Client: Here are my target, an Rdx family protein from Gemmataceae, and my starting minibinder.

Target: MKTVTIRRCPTCPNIGSHTDQLTSALRNDPNLNVRVVDGNKGEFNVEVDGRSINGTSGASLRTPEEVAAEIRGVEVASAG

Starting design: SFSVEDLRAAGFSPEAVVKFVNAQSGKELSEEEVLRRVLRKANELIKEIPSPQQLANQAILDVAEEIKNS

Modelled complex:
């Protein structure tokens, strides 16, 4: 089980809505413990066991499935 | 000033930004138009948000919402 911490601006409506969408999808994964904490203005950062996973596109620009696959260390398959 | 090079250095590829903004807004704006709006927004916020990554996050999400409502 891995702890996923999402640090984000608590007063930014657009970042907040994005955070809600991501957390809803991640909480369906029983291998993840998801928590949300307050951050600075403009902040949206995803950490797994204390390590930031900001990639080429930033965590804010990824689908919940892409984030979950990266957290597990598995590449996302584009087609079956 | 905040440029496309600054955006890329902060970890945001222009391609991913354009895809995200169009998906969130339900529109099909060109890469040039999306980036212009994002960079303009970022330059308006640069005094309030000194971190390039946080600045880009805010600008991208704000622009997506603005386009969605237009």

How does the binder sit?

Consultant: Every structure and outcome I describe is computed, and none is measured. The binder mainly uses its fourth helix. There, Gln54 lies against target Gly42 and Glu43, Asn57 hydrogen-bonds to target Ser60 and the Gly42 backbone, and Gln58 meets target Cys12. Further along, binder Leu61 touches target Ile15, while binder Asp62 and Glu65 meet target Asn14. Binder Phe12, Phe20 and Ile60 gather around the target's own Leu61, and binder Glu48 and Ile49 engage target Lys41. This design is our first baseline.

Client: Is mutating binder alanine 16 to glutamate harmful or helpful?

Consultant: Ala16, in the second helix, only grazes target Leu61. The mutation is harmful, apparently: predicted binding drops, and the model cannot place the binder reliably. A charge beside that leucine may be awkward in this design.

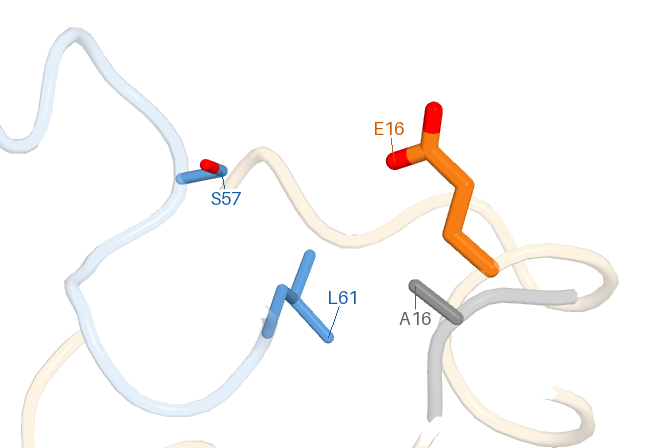
Alanine 16 to glutamate near target Ser57 and Leu61, with the old side chain gray, the new one orange and target residues blue. Each close-up shows one of several predicted models, with close polar atoms joined by dashes; the discussion ignores those that don't recur across predictions.

Client: Tell me plainly whether glutamine 54 to leucine helps or harms.

Consultant: Gln54 rests against the target's Gly42 and Glu43 loop. Neither, really, by prediction. Leucine touches the same residues, so the amide seems dispensable. The baseline stays.

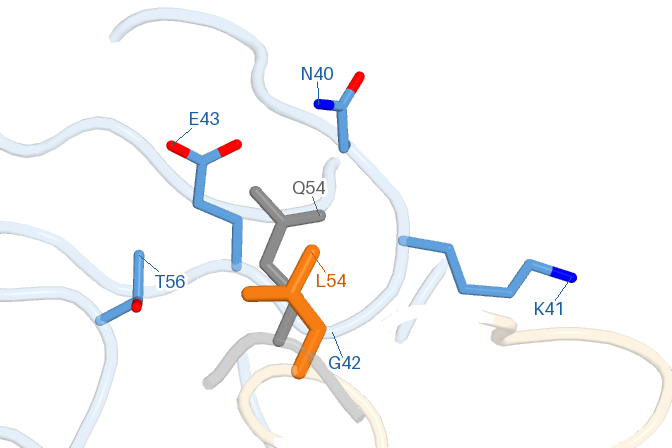
Glutamine 54 to leucine, with target Asn40 through Glu43 and Thr56.

Client: Would I regret ordering phenylalanine 12 to leucine, leucine 61 to asparagine and glutamate 65 to valine together?

Consultant: The original residues touch target Ser57 and Leu61, Ile15, and Asn14, respectively. Probably; predicted binding gets far worse, with no dependable placement. Shrinking one hydrophobic contact and making another polar could be costly, but I can't separate the mutations.

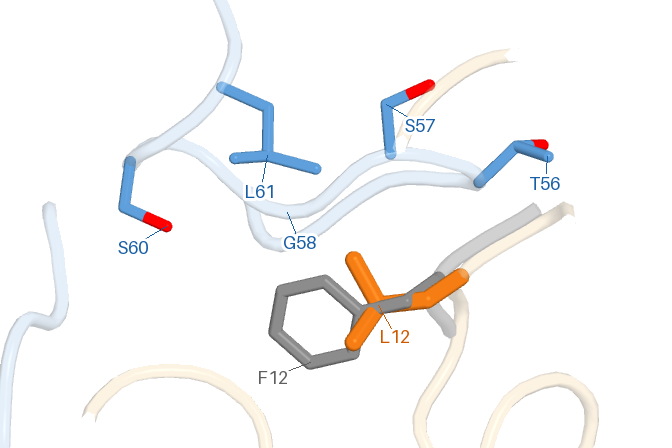
Phenylalanine 12 to leucine, overlaid on the baseline pose near target Ser57 and Leu61.

Client: Is combining glutamine 54 to glutamate, leucine 61 to lysine and glutamate 65 to asparagine harmful or helpful?

Consultant: Those binder positions meet the target's Gly42 loop, Ile15 and Asn14. Very harmful, the prediction suggests, and no convincing complex emerges. Lysine may be a poor neighbor for hydrophobic Ile15, though the other mutations could contribute.

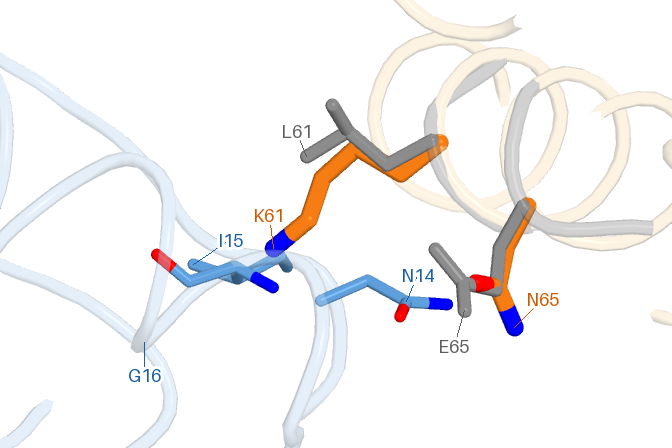
Leucine 61 to lysine and glutamate 65 to asparagine, overlaid on the baseline pose near target Asn14, Ile15 and Gly16.

Client: Does alanine 16 to proline help or harm?

Consultant: That is again the alanine brushing target Leu61. It harms predicted binding greatly, leaving the binder's position uncertain. Proline lacks a backbone amide hydrogen and may distort the second helix.

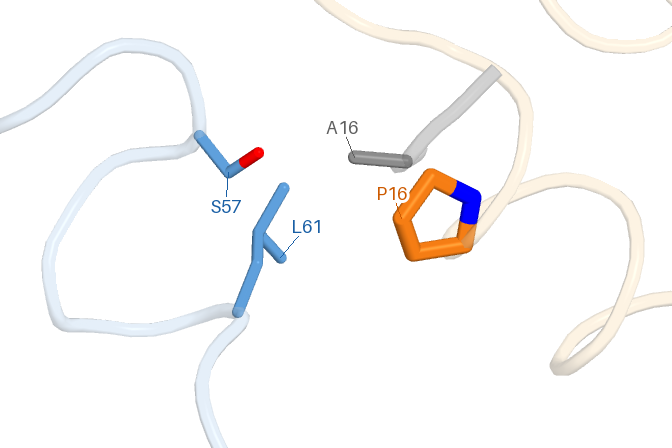
Alanine 16 to proline, overlaid on the baseline pose near target Ser57 and Leu61.

Client: Would I regret alanine 16 to glutamate, glutamine 54 to aspartate and leucine 61 to tryptophan in one mutant?

Consultant: The old side chains skim target Leu61, lie along Gly42 and Glu43, and touch Ile15, respectively. No, predicted binding improves, and all three mutations enter the baseline. Binder Trp61 spreads across target Asn14, Ile15 and His18. Binder Glu16 lightly touches target Ser57 and Leu61, and Asp54 keeps the loop contacts despite sharing Glu43's charge. The hydrogen bond to target Asn14 passes from binder Asp62 to Glu65.

The broad indole ring is a plausible source of the gain, but nothing isolates it. Glu16 is unfavorable alone, so its effect is either outweighed or different in this company.

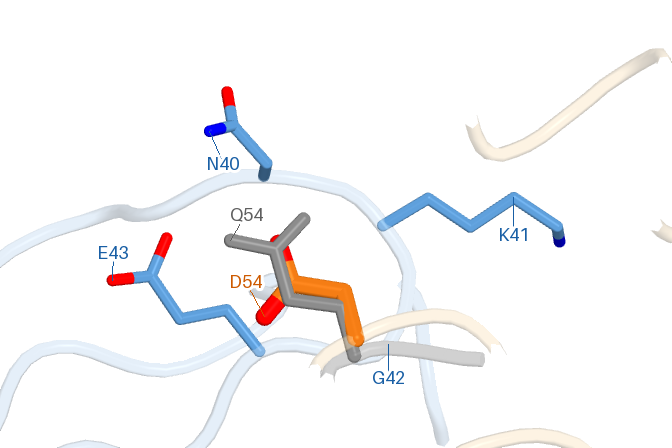
Glutamine 54 to aspartate beside target Asn40 through Glu43.

Client: Is glutamine 58 to leucine harmful or helpful?

Consultant: In this baseline, Gln58 touches target Gly42 and hydrogen-bonds to its backbone. Helpful, apparently: predicted binding improves, so we carry leucine forward. It nestles against target Cys12, Lys41 and Gly42, suggesting that nonpolar contact is worth more here than that hydrogen bond. The backbone of binder Trp61 also gains a hydrogen bond to target Asn14, while Glu65 loses its own.

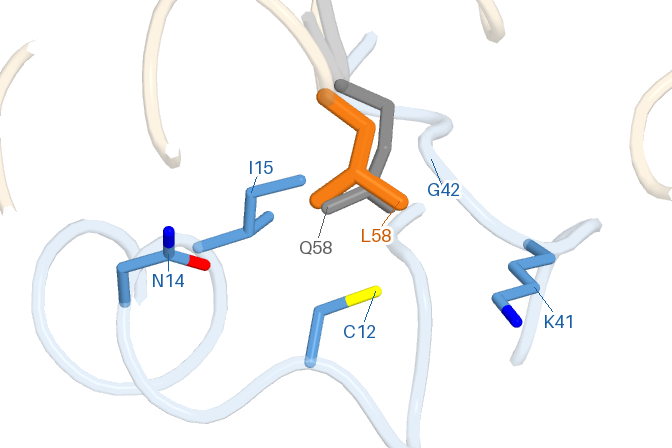
Glutamine 58 to leucine among target Cys12, Asn14, Ile15, Lys41 and Gly42.

Client: Tell me plainly how phenylalanine 12 to tryptophan, asparagine 57 to phenylalanine and leucine 58 to serine fare together.

Consultant: Binder Phe12 covers target Ser57 and Leu61, Asn57 bonds to Gly42 and Ser60, and Leu58 sits against Cys12, Lys41 and Gly42. They harm predicted binding severely, and no trustworthy pose remains. Phenylalanine can't make asparagine's side-chain hydrogen bonds, and serine offers little nonpolar surface, but the blame can't be divided.

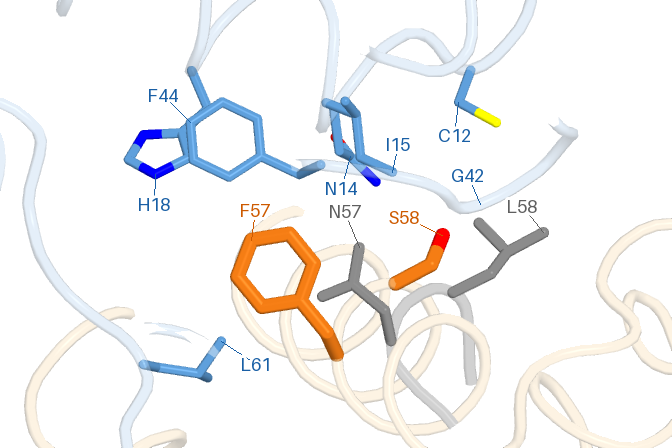
Asparagine 57 to phenylalanine and leucine 58 to serine near target Cys12, Ile15, Gly42 and Phe44.

Client: Is phenylalanine 20 to tryptophan something I'd regret?

Consultant: Phe20 leans on target Leu61 from the second helix. Probably; predicted binding gets worse. Tryptophan still reaches that leucine, but binder Ile60 no longer does, and Trp61 loses its backbone bond to target Asn14. The larger ring may crowd its neighbors away.

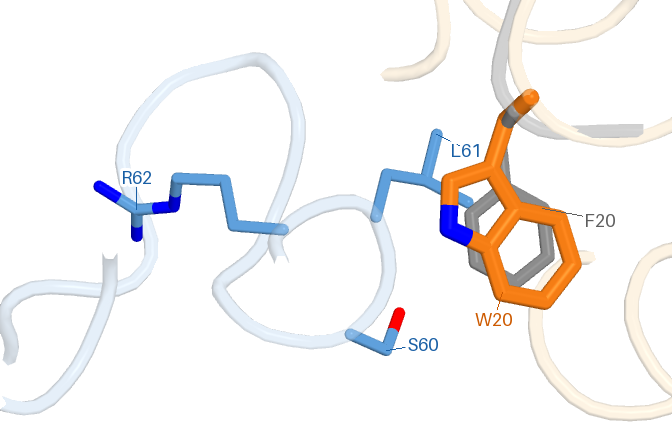
Phenylalanine 20 to tryptophan beside target Ser60, Leu61 and Arg62.

Client: Is a mutant with phenylalanine 12 to leucine, isoleucine 49 to lysine and aspartate 54 to serine harmful or helpful?

Consultant: The baseline residues contact target Ser57 and Leu61, Lys41, and the Gly42 and Glu43 pair, respectively. Very harmful, according to the model. Binder Leu12 keeps only target Leu61, Lys49 finds no lasting partner, and Trp61 leaves target Ile15. Binder Ser54 touches Gly42 and gains a bond to the target's Lys41 backbone, which apparently can't compensate. Repulsion between the two lysines is one possible cause among several.

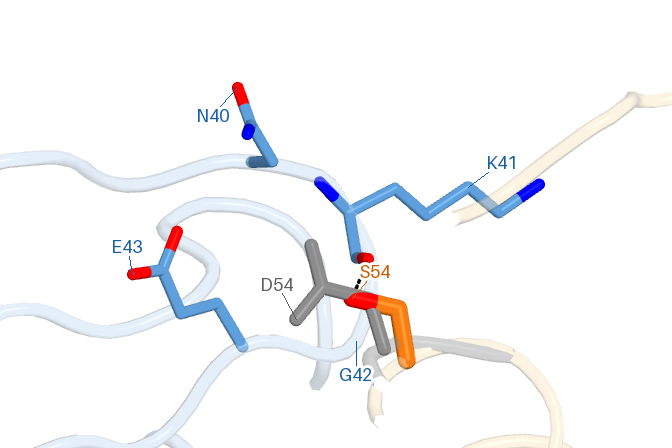
Aspartate 54 to serine beside target Asn40 through Glu43.

Client: Does aspartate 54 to lysine, on its own, help or harm?

Consultant: Asp54 lies against target Gly42 and close to the like-charged Glu43. It harms predicted binding badly. Lysine keeps both contacts and adds target Asn40, so the contacts don't explain the loss. One possibility is that position 54 is near its helix's amino end, where positive charge tends to be unfavorable.

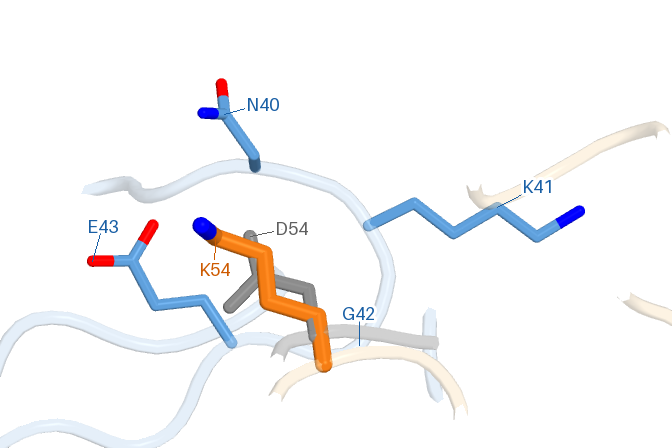
Aspartate 54 to lysine beside target Asn40 through Glu43.

Client: Would I regret glutamate 48 to arginine?

Consultant: Glu48, in the third helix, forms a salt bridge with target Lys41. Probably; predicted binding is much worse. Arginine makes no stable contact and the binder shifts, pulling Leu58 off target Cys12 and breaking Trp61's backbone bond to target Asn14. The salt bridge likely helps position the whole binder.

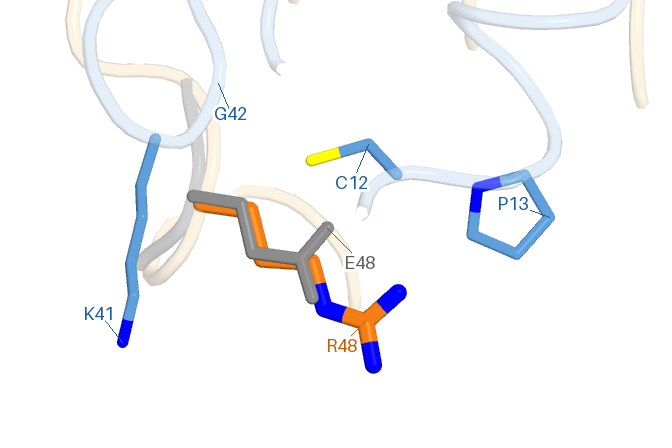
Glutamate 48 to arginine, with the baseline overlaid on the mutant's pose near target Cys12, Pro13, Lys41 and Gly42.

Client: Is glutamate 65 to aspartate harmful or helpful?

Consultant: Glu65 has no consistent target partner in this baseline. Helpful, the prediction says, and aspartate joins the baseline. It hydrogen-bonds to target Asn14. With the same charge on a shorter, less flexible side chain, it may hold that bond more easily.

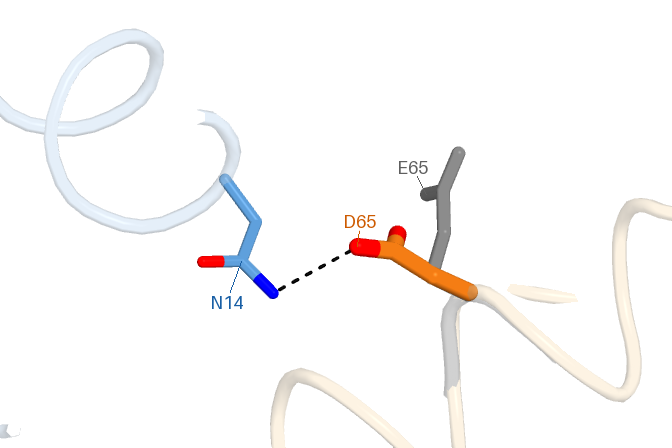
Glutamate 65 to aspartate beside target Asn14.

Client: Tell me plainly whether lysine 47 to aspartate helps or harms.

Consultant: Lys47, in the third helix, doesn't reliably touch the target. Neither, really; predicted binding is about the same. Aspartate doesn't engage the target either, which probably explains why reversing the charge matters so little. We keep lysine.

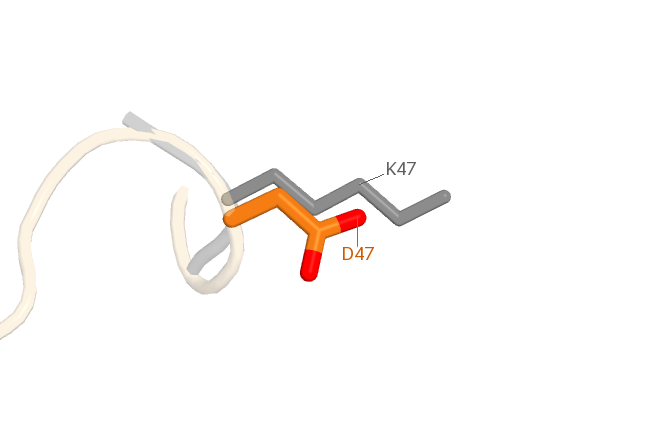
Lysine 47 to aspartate, with no target residue close enough to draw.

Client: Is aspartate 54 to valine something I'd regret?

Consultant: Asp54 still sits against target Gly42 and Glu43. Probably; predicted binding falls sharply, and the model finds no convincing arrangement. Leucine is tolerated here in the starting design, so hydrophobicity alone is a weak explanation. Valine's branching next to the backbone may suit this helix or the contact poorly.

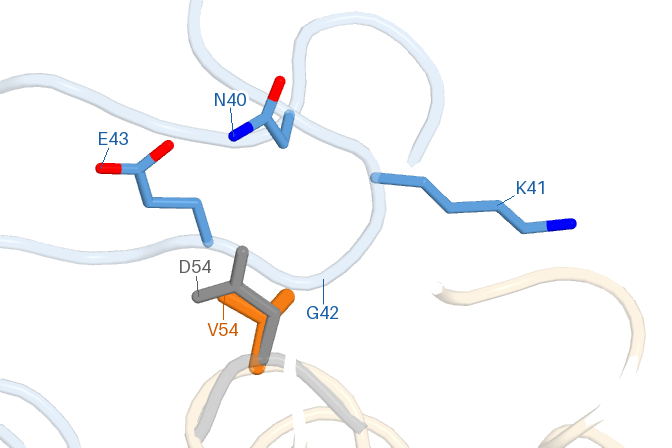
Aspartate 54 to valine, overlaid on the baseline pose near target Asn40 through Glu43.

Client: Is alanine 10 to valine harmful or helpful?

Consultant: Ala10, in the first helix, has no regular contact with the target. Neither, apparently: predicted binding hardly changes. Valine just brushes target Thr56 and Ser57, probably too lightly to matter, so alanine stays.

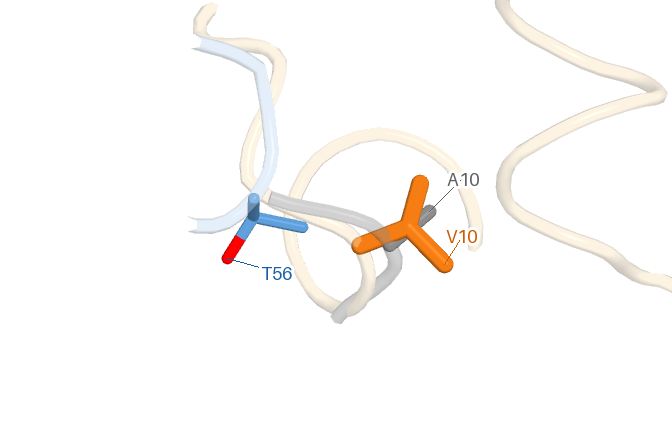
Alanine 10 to valine near target Thr56.

Client: Which design comes out best overall?

Consultant: The baseline carrying Glu16, Asp54, Leu58, Trp61 and Asp65. Its interface is confidently modelled, and it is predicted to bind far better than the start.

Final design: SFSVEDLRAAGFSPEEVVKFVNAQSGKELSEEEVLRRVLRKANELIKEIPSPQDLANLAIWDVADEIKNS

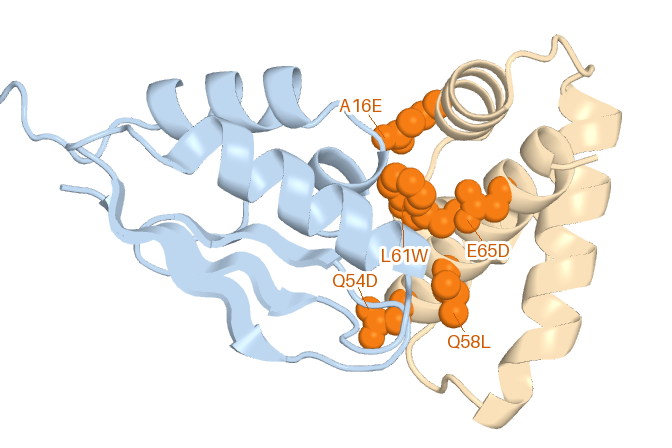
The final complex, with the target pale blue, the binder pale orange and side chains that differ from the start as orange spheres.

Client: So what does this target want from a binder?

Consultant: The predictions favor a fourth helix with leucine at 58 against target Cys12, Lys41 and Gly42, and aspartate at 65 joining Asp62 in bonding to target Asn14. Between them, they appear to favor a broad aromatic at 61 over target Ile15 and His18, though tryptophan's support comes from a combined mutant. They also favor an acidic residue at binder 48 facing target Lys41.

The best design retains binder Phe12, Phe20 and Ile60 around target Leu61, Ile49 against target Lys41, and Asn57 bonding to target Gly42 and Ser60. Of these, only position 20 is mutated alone, and it prefers phenylalanine to tryptophan. Binder positions 10 and 47 look forgiving.

The predictions argue against proline at 16, glutamate there on its own, arginine at 48, and lysine or valine at 54. Aspartate is accommodated at 54 despite target Glu43, so be wary of choosing a side chain by its nearest charge alone.